# Reading an antibody interface on a mitomycin resistance protein

How does an antibody cover exposed hydrophobic side chains when acids and bases lie all around them? It must supply nonpolar surface while accommodating charges of both signs and the polar backbone of a loop. That is the problem posed by this largely helical site on a mitomycin resistance protein from Pseudomonadota.

Target sequence: MHPAKVDRAHLLRLTDLPNVGPACEKDLQQIGCRMPAQLHGRDAYDMYAQLCLRTGVTHDPCVIDVFLSLVRFMQGEPARNWWDFSAERKATLAAERTGTRATAPPPGRRVANTSTSTGASSDGKHRP

Starting antibody Fv: VH: QVQLVQSGAEVKKPGASVKVSCKASGYDFILYPINWMRQAPGQGLEWMGWIFPLRRRTKYADKFQGRVTFTLDTSISTAYMELSRLRSDDTAVYYCARSPENSGGAFAYWGQGTLVTVSS VL: DVVMTQSPLSLPVTLGQPASISCRSSQSLVNSNGNTLLHWYLQKPGQSPQLLIYKVSNRASGVPDRFSGSGSGTDFTLKISRVEAEDVGVYYCMQMYEGSGTFGQGTKLEIK

Co-folded model of the target and the binder:
Amino acid sequence: MHPAKVDRAHLLRLTDLPNVGPACEKDLQQIGCRMPAQLHGRDAYDMYAQLCLRTGVTHDPCVIDVFLSLVRFMQGEPARNWWDFSAERKATLAAERTGTRATAPPPGRRVANTSTSTGASSDGKHRP
Amino acid sequence: QVQLVQSGAEVKKPGASVKVSCKASGYDFILYPINWMRQAPGQGLEWMGWIFPLRRRTKYADKFQGRVTFTLDTSISTAYMELSRLRSDDTAVYYCARSPENSGGAFAYWGQGTLVTVSS
Amino acid sequence: DVVMTQSPLSLPVTLGQPASISCRSSQSLVNSNGNTLLHWYLQKPGQSPQLLIYKVSNRASGVPDRFSGSGSGTDFTLKISRVEAEDVGVYYCMQMYEGSGTFGQGTKLEIK
Repeated sequence: MHPAKVDRAHLLRLTDLPNVGPACEKDLQQIGCRMPAQLHGRDAYDMYAQLCLRTGVTHDPCVIDVFLSLVRFMQGEPARNWWDFSAERKATLAAERTGTRATAPPPGRRVANTSTSTGASSDGKHRP
Repeated sequence: QVQLVQSGAEVKKPGASVKVSCKASGYDFILYPINWMRQAPGQGLEWMGWIFPLRRRTKYADKFQGRVTFTLDTSISTAYMELSRLRSDDTAVYYCARSPENSGGAFAYWGQGTLVTVSS
Repeated sequence: DVVMTQSPLSLPVTLGQPASISCRSSQSLVNSNGNTLLHWYLQKPGQSPQLLIYKVSNRASGVPDRFSGSGSGTDFTLKISRVEAEDVGVYYCMQMYEGSGTFGQGTKLEIK
């Protein structure tokens, strides 16, 4: 569902969540998420790893951005477009590649997605 | 070009541990799991499990649970398999392998194998 | 856990003749998204295994079209339309259902 149309009081199915269409719904079901409540306490990066392992597909990393938007929304943050998370995801992956543990961002703080980051210009918007 | 290069052959006594390395190149190491297999002399292939570098998620085959540990060093794109409390029936060639995109977990890329001999 | 059973375990073949190898799983390998994660490997003497067929019927890069895979559910077949000398080795089926792997016992193909 488009983030602007999400109603937090009426989360009955996965497609009621921000950025979730039919393909994303299938992805979530494959990793054991059948209802919105099952996203509580999940980690977006672990969800991505689990999806890749279960499907045998190396998914586009922008799927992490969608999962970040879902996990943060279920923590009480506003519904946001998935591409607002691309800069955060790229920084976290860069830290993982070096073995350096990234510092967790402060809770409830919204990080502006800047077009100066190479991730902001990514074509990884292939979502249902 | 994807390559997996393993450490050299090892000879161990029963009760020891062995650590086999698998150095990866030619791809984004953190986005693909590394699978481990073994093959005892004259025997078939056995799947031991995998490690996904992102969040270091692991799965171990039930037979090896409690004796095998998968680790990695992402700064040098290297995965490790450590097998403890070795027995003579752990004598095998050990392989690391990786699947290509969209293959359904098929292993298109294999290391050259590492012979581990366990003898008294 | 899923058990994979191959037959025959030994397969002597005359050059130029067809060969067929069966693989059976103890349960359906069709996952919730309709994919069947059943793969075939060839291990030539003294070499690491090499991928032949992935997801039942897809030939891996560089695999000749005399190799084909088929099957569904629990029953799978690898066929070689005309056996060549380079096809000698041990053939394995392998499943990756739900992220857990299992190999068949292997089928040793030899030239008579």

The prefixes H: and L: mark the antibody's heavy and light chains, and residues without a prefix belong to the target. Numbering runs sequentially along each chain and follows no antibody convention. All structures and binding effects here are computed, and none has been tested experimentally. Each variant makes one replacement in the running best, initially the starting Fv, and is compared with it.

## CDR-H3 and CDR-H1

H:E101S is predicted to strengthen binding and becomes the running best. Both glutamate and serine at this CDR-H3 position only graze target Thr58. Elsewhere, H:Leu54 loses contact with Tyr45, and framework H:Thr74 loses its hydrogen bond to the Gly99 backbone. Removing a charge with no target partner may help, but the contacts do not explain the gain.

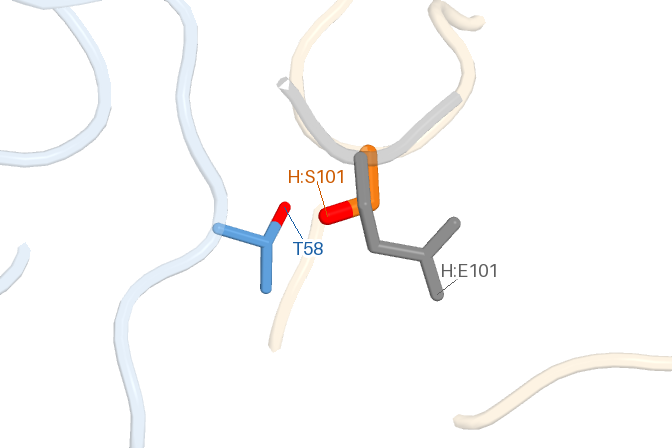
H:E101S beside target Thr58, with the old side chain in gray, the new one in orange and the target in blue. Each close-up shows one of several predicted models, with close polar atoms joined by dashes; a bond that most other predictions lack is treated as absent in the text.

For H:G105N the predicted effect is positive, and the replacement is carried forward. The glycine in CDR-H3 only brushes Gly56, whereas asparagine hydrogen-bonds to the backbone of Leu53. A side-chain amide suits exposed peptide groups, so this bond is a plausible source of the gain, although the antibody also settles into a different position.

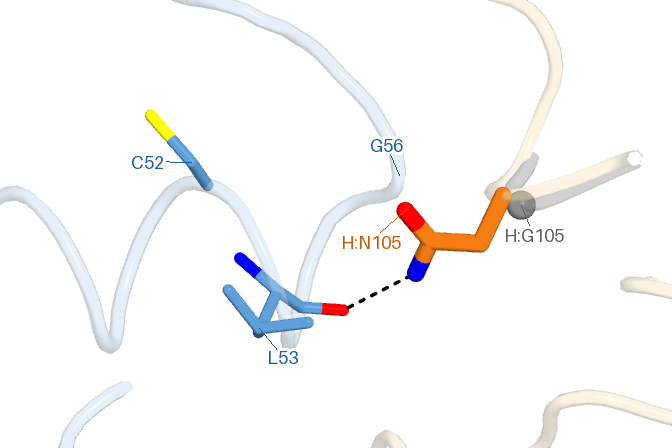
H:G105N with target Cys52, Leu53 and Gly56.

H:Y32N, in CDR-H1, leaves predicted binding about the same, so the running best stands. The tyrosine ring rests against Thr58, which the smaller asparagine scarcely reaches. As the antibody repositions, H:Arg55 gains a salt bridge to Glu96 and H:Arg57 meets Ala49, while H:Ser103 loses its backbone hydrogen bond to Gly56. These changes may offset one another.

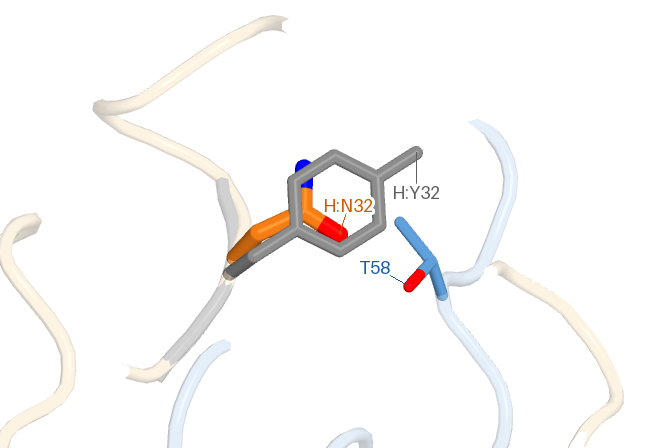
H:Y32N beside target Thr58.

H:I30S is predicted to weaken binding greatly and is dropped. Isoleucine lies against Leu93, Glu96 and Arg97, whereas serine only skims Leu93 and Arg97. Even charged residues offer nonpolar surface along their carbon stems, and serine is probably too short and polar to cover it. New framework contacts with Arg97, from H:Thr74 and H:Ser75, do not make up the difference.

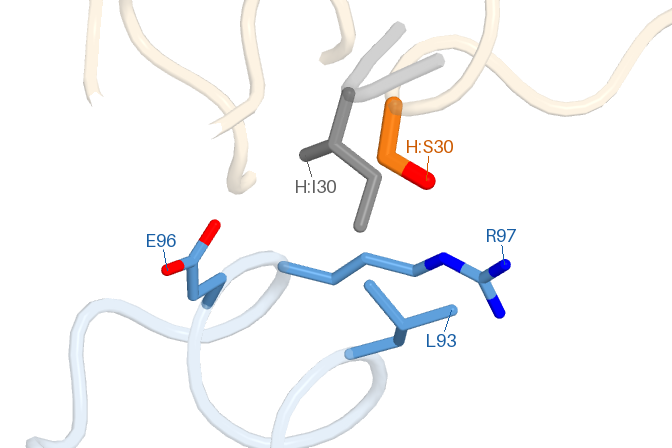
H:I30S with target Leu93, Glu96 and Arg97.

Back in CDR-H3, H:G104L has a strongly negative predicted effect, and glycine stays. Its backbone hydrogen-bonds to that of Gly56. Leucine makes no lasting contact with the target, and neighboring H:Ser103 loses its own backbone bond to Gly56. Glycine may permit a loop shape or a close approach that a bulky side chain prevents.

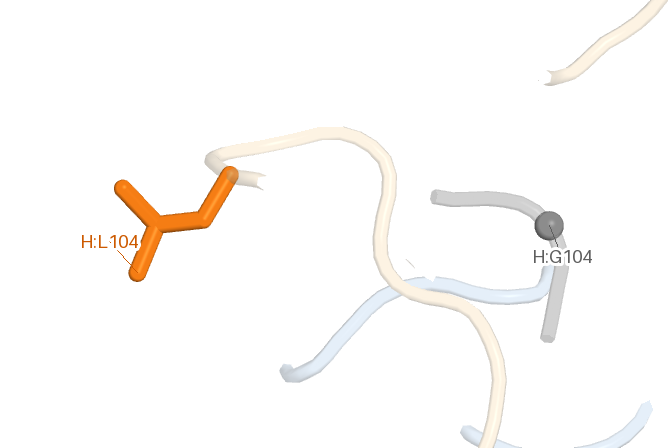
H:G104L, with the previous antibody overlaid on the new pose and no target residue near enough to draw.

## The helices bearing Leu53 and Arg97

L:G99D, in CDR-L3, is predicted to strengthen binding and joins the running best. Glycine has no consistent target contact here, but aspartate sits against Leu53 and forms a salt bridge with Arg54. The gain probably comes from placing a complementary charge at a previously unused position. Meanwhile, H:Arg57 picks up contact with Ala49 and comes near the similarly charged Arg42.

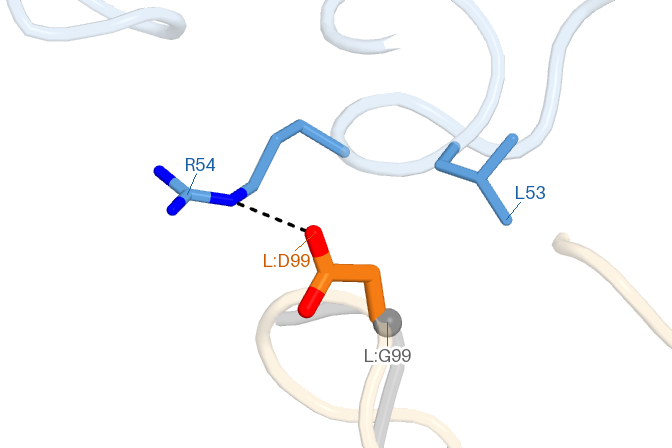
L:G99D with target Leu53 and Arg54.

The predicted effect of H:R57D is negative, so it is set aside. This CDR-H2 arginine, though close to Arg42, forms a salt bridge with Asp46 and lies along Asp46, Ala49 and Gln50. Aspartate gives up those contacts and puts a negative charge beside Asp46, while H:Phe52, H:Leu54 and H:Arg55 each lose some of their previous packing. What arginine gains along the helix seems to outweigh any repulsion from Arg42.

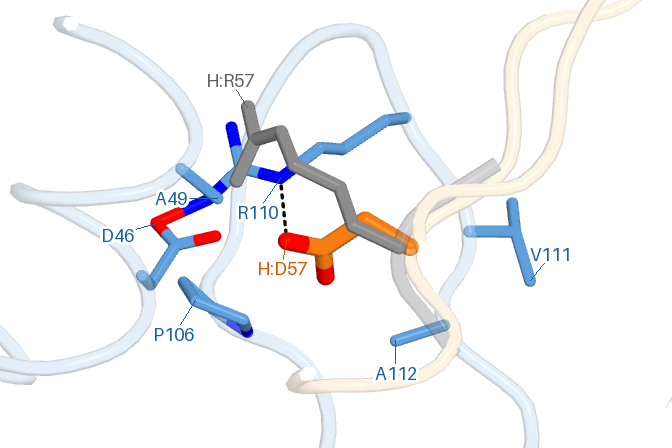
H:R57D, with the previous antibody overlaid on the new pose and target residues including Asp46, Ala49 and Arg110.

With H:D28I, predicted binding weakens, and the running best is unchanged. Aspartate in CDR-H1 forms a salt bridge with Arg97. Isoleucine still lies against that arginine but cannot pair with its charge. Several CDR-H2 contacts also rearrange, so the lost salt bridge is a likely cause, though perhaps not the only one.

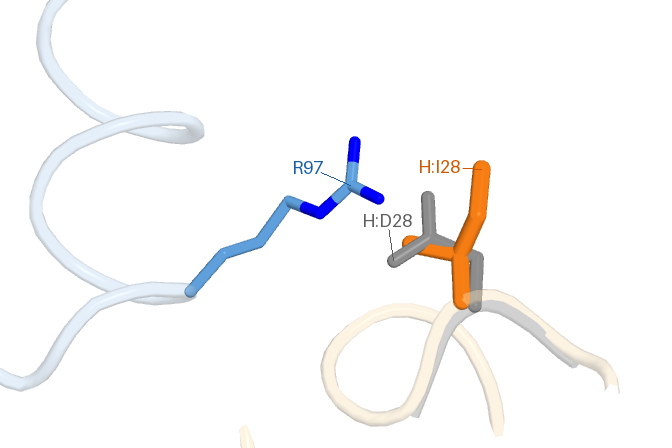
H:D28I beside target Arg97.

H:F52S is predicted to weaken binding and is not kept. The phenylalanine ring in CDR-H2 spans Tyr48, Ala49, Cys52 and Leu53, while serine manages only a glancing contact with Ala49. H:Leu54 also loses Leu93, and H:Arg57 loses Ala49. This broad, mostly nonpolar patch appears to need more cover than a small hydroxyl-bearing side chain provides.

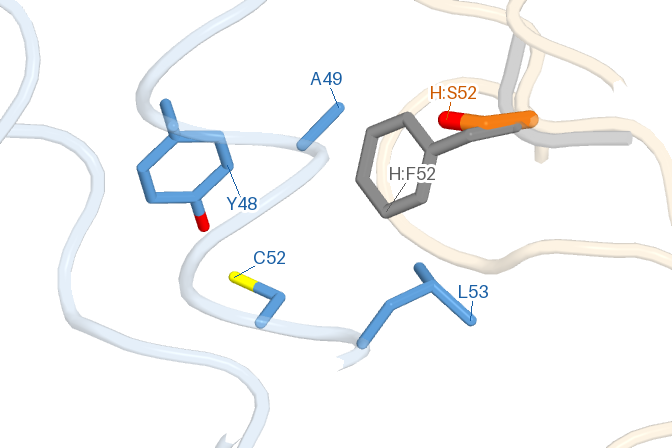
H:F52S with target Tyr48, Ala49, Cys52 and Leu53.

H:P33G has a negative predicted effect, so proline remains. Its ring in CDR-H1 rests on Leu53, a contact that glycine loses. In CDR-H3, H:Pro100 now meets Gly56 and Val57, but H:Ser103 and H:Gly104 lose their backbone bonds to Gly56. Proline may therefore both cover Leu53 and help keep the neighboring loop aligned.

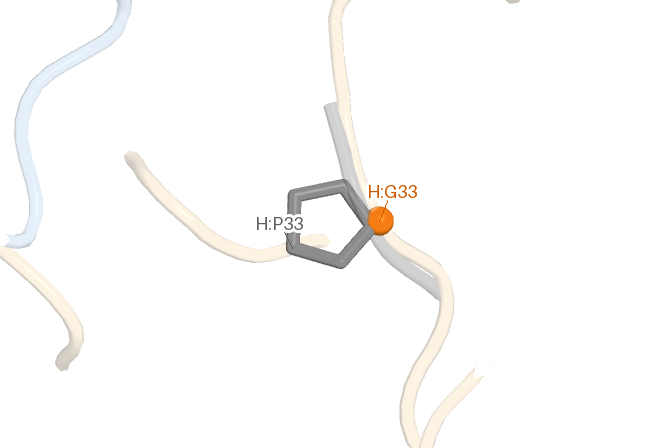
H:P33G, with the previous antibody superimposed on the new pose and no target residue within drawing distance.

H:I30L makes little difference to predicted binding, and isoleucine is retained. Leucine reaches the same Leu93, Glu96 and Arg97, with some reshuffling of CDR-H2 contacts. Read alongside the serine variant, this suggests that nonpolar bulk matters more here than where the side chain branches.

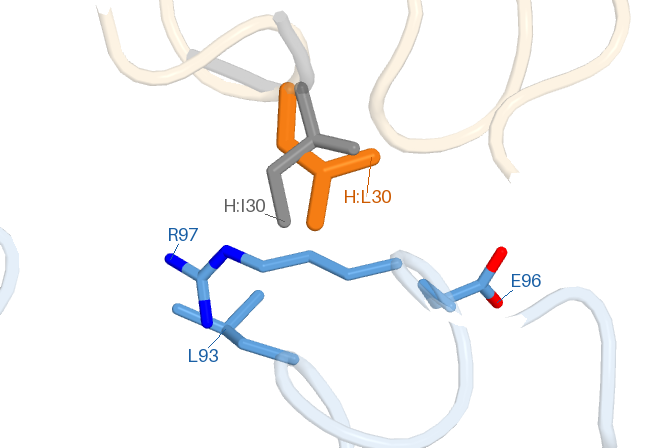
H:I30L with target Leu93, Glu96 and Arg97.

H:P53V is expected to weaken binding and is left out. Proline and valine both make only marginal contact with Glu96, so the contacts offer no explanation. Proline's restricted backbone might help shape CDR-H2, but that is conjecture.

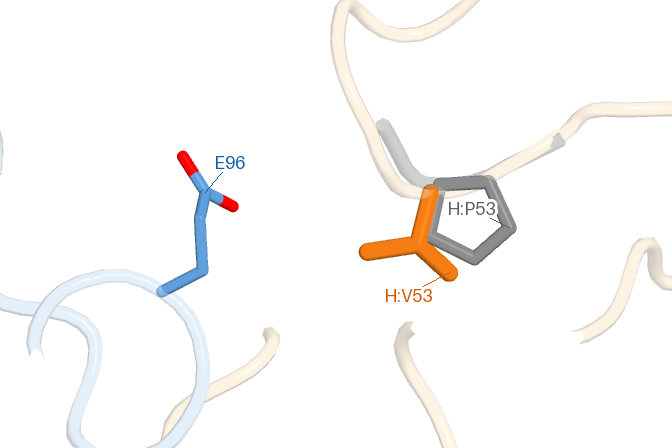
H:P53V beside target Glu96.

## CDR-H3 and the light-chain loops

For H:P100E the predicted effect is roughly neutral, and the running best stays. Neither side chain engages the target consistently. This CDR-H3 position appears to tolerate both the loss of proline's ring and the arrival of a charge, so each proline has to be judged in its own setting.

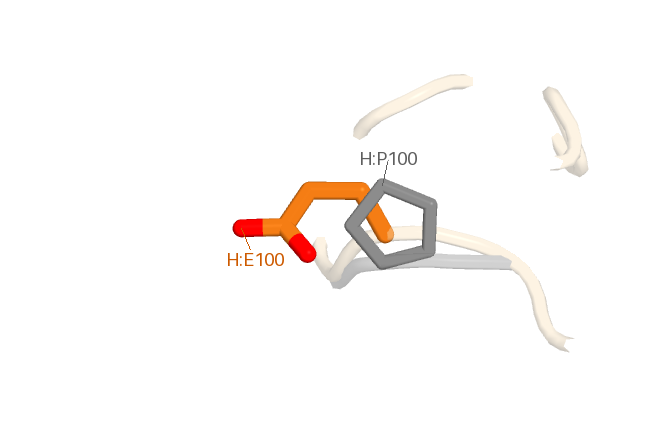
H:P100E, with no target residue close enough to show.

L:E98R leaves predicted binding essentially unchanged and is not adopted. This CDR-L3 glutamate forms a salt bridge with Arg54 in the starting Fv but hardly contacts it in the running best. Arginine brings a positive charge near Arg54 without evident cost, perhaps because L:Asp99 now supplies the acidic partner.

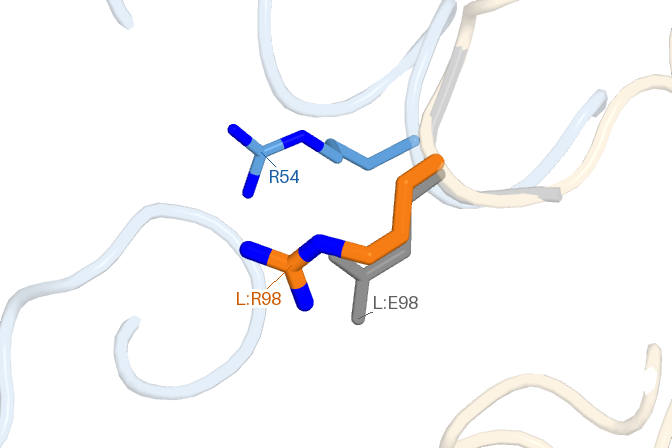
L:E98R beside target Arg54.

With L:N33D, predicted binding holds about level, and asparagine stays. Its hydrogen bond from CDR-L1 to Gln30 gives way to faint aspartate contacts with Lys26, Gln30 and Thr55. Neighboring L:Ser32 takes up a hydrogen bond to Gln30, which may compensate.

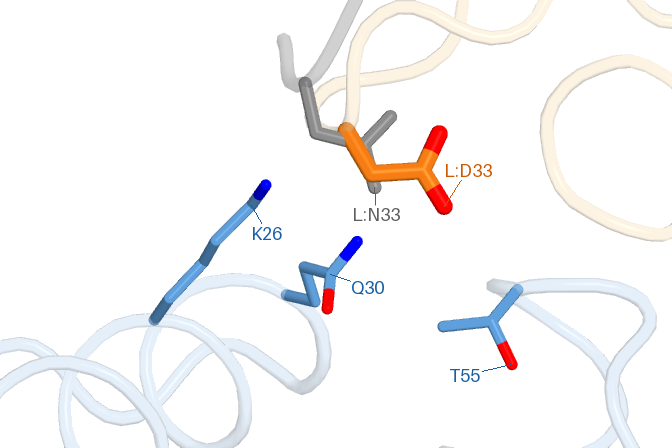
L:N33D with target Lys26, Gln30 and Thr55.

## CDR-H2 opposite Asp43 and Asp46

H:R55L is predicted to weaken binding sharply and is discarded. Arginine stretches along Asp43, Tyr45 and Asp46 and forms a salt bridge with Asp43. Leucine keeps only the Tyr45 contact. The antibody also moves, separating H:Phe52 from Tyr48 and H:Arg57 from Ala49. A nonpolar side chain can meet the aromatic ring but seems poorly matched to the acids around it.

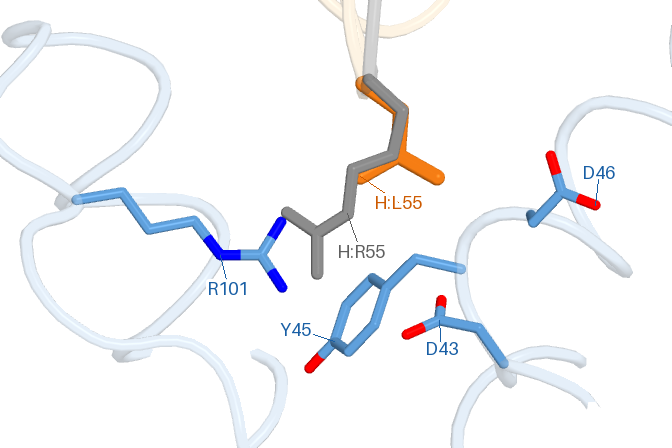
H:R55L, with the previous antibody overlaid on the new pose and target Asp43, Tyr45, Asp46 and Arg101.

The predicted effect of H:R57T is negative, so arginine is retained. Threonine hydrogen-bonds to Asp46 but loses the salt bridge and the packing along Asp46, Ala49 and Gln50. H:Arg55 also loses contact with Asp46, and H:Arg56 ends up near the target's positively charged Arg101. Since neutral threonine and acidic aspartate both fall short, arginine's charge and reach probably contribute in their own right.

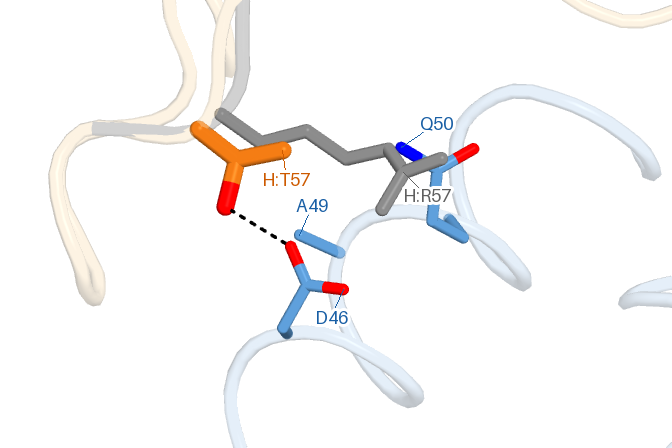
H:R57T with target Asp46, Ala49 and Gln50.

## The whole interface

The best design overall carries H:E101S/H:G105N/L:G99D. It is predicted to bind much more strongly than the starting Fv, and its interface is modeled with confidence.

Final antibody Fv: VH: QVQLVQSGAEVKKPGASVKVSCKASGYDFILYPINWMRQAPGQGLEWMGWIFPLRRRTKYADKFQGRVTFTLDTSISTAYMELSRLRSDDTAVYYCARSPSNSGNAFAYWGQGTLVTVSS VL: DVVMTQSPLSLPVTLGQPASISCRSSQSLVNSNGNTLLHWYLQKPGQSPQLLIYKVSNRASGVPDRFSGSGSGTDFTLKISRVEAEDVGVYYCMQMYEDSGTFGQGTKLEIK

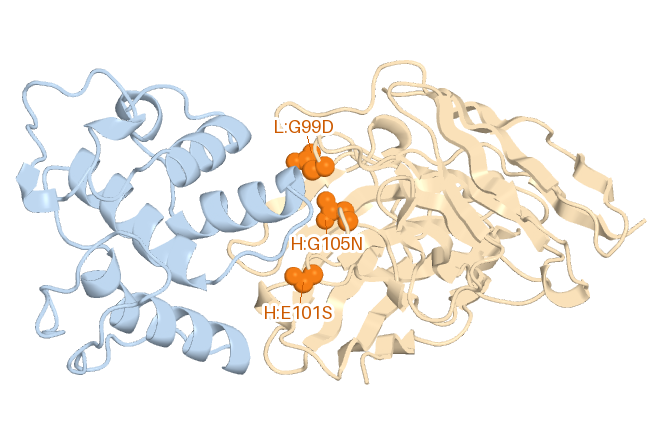
The final complex, with the target in pale blue, the antibody in pale orange and the side chains that differ from the start as orange spheres.

The predictions favor nonpolar cover on the target's helices. Around Leu53, that means an aromatic ring at H:Phe52 and the compact ring of H:Pro33, alongside the unvaried H:Trp50. Against Leu93, Glu96 and Arg97, it means a bulky aliphatic side chain at H:Ile30, where leucine serves about as well.

Around these patches, they favor complementary charges: basic H:Arg55 and H:Arg57 opposite Asp43 and Asp46, and acidic H:Asp28 and L:Asp99 opposite Arg97 and Arg54. In CDR-H3, they favor H:Gly104 for backbone pairing with Gly56, the amide of H:Asn105 for the Leu53 backbone, and H:Ser101 over glutamate. H:Pro53 is also preferred to valine, despite its minimal contact.

The changes to avoid, by these predictions, are shrinking the nonpolar side chains of H:Ile30, H:Pro33 or H:Phe52, removing or reversing paired charges, and adding bulk where the backbones meet. The largest predicted penalties come from serine in place of H:Ile30 and leucine in place of H:Arg55 or H:Gly104.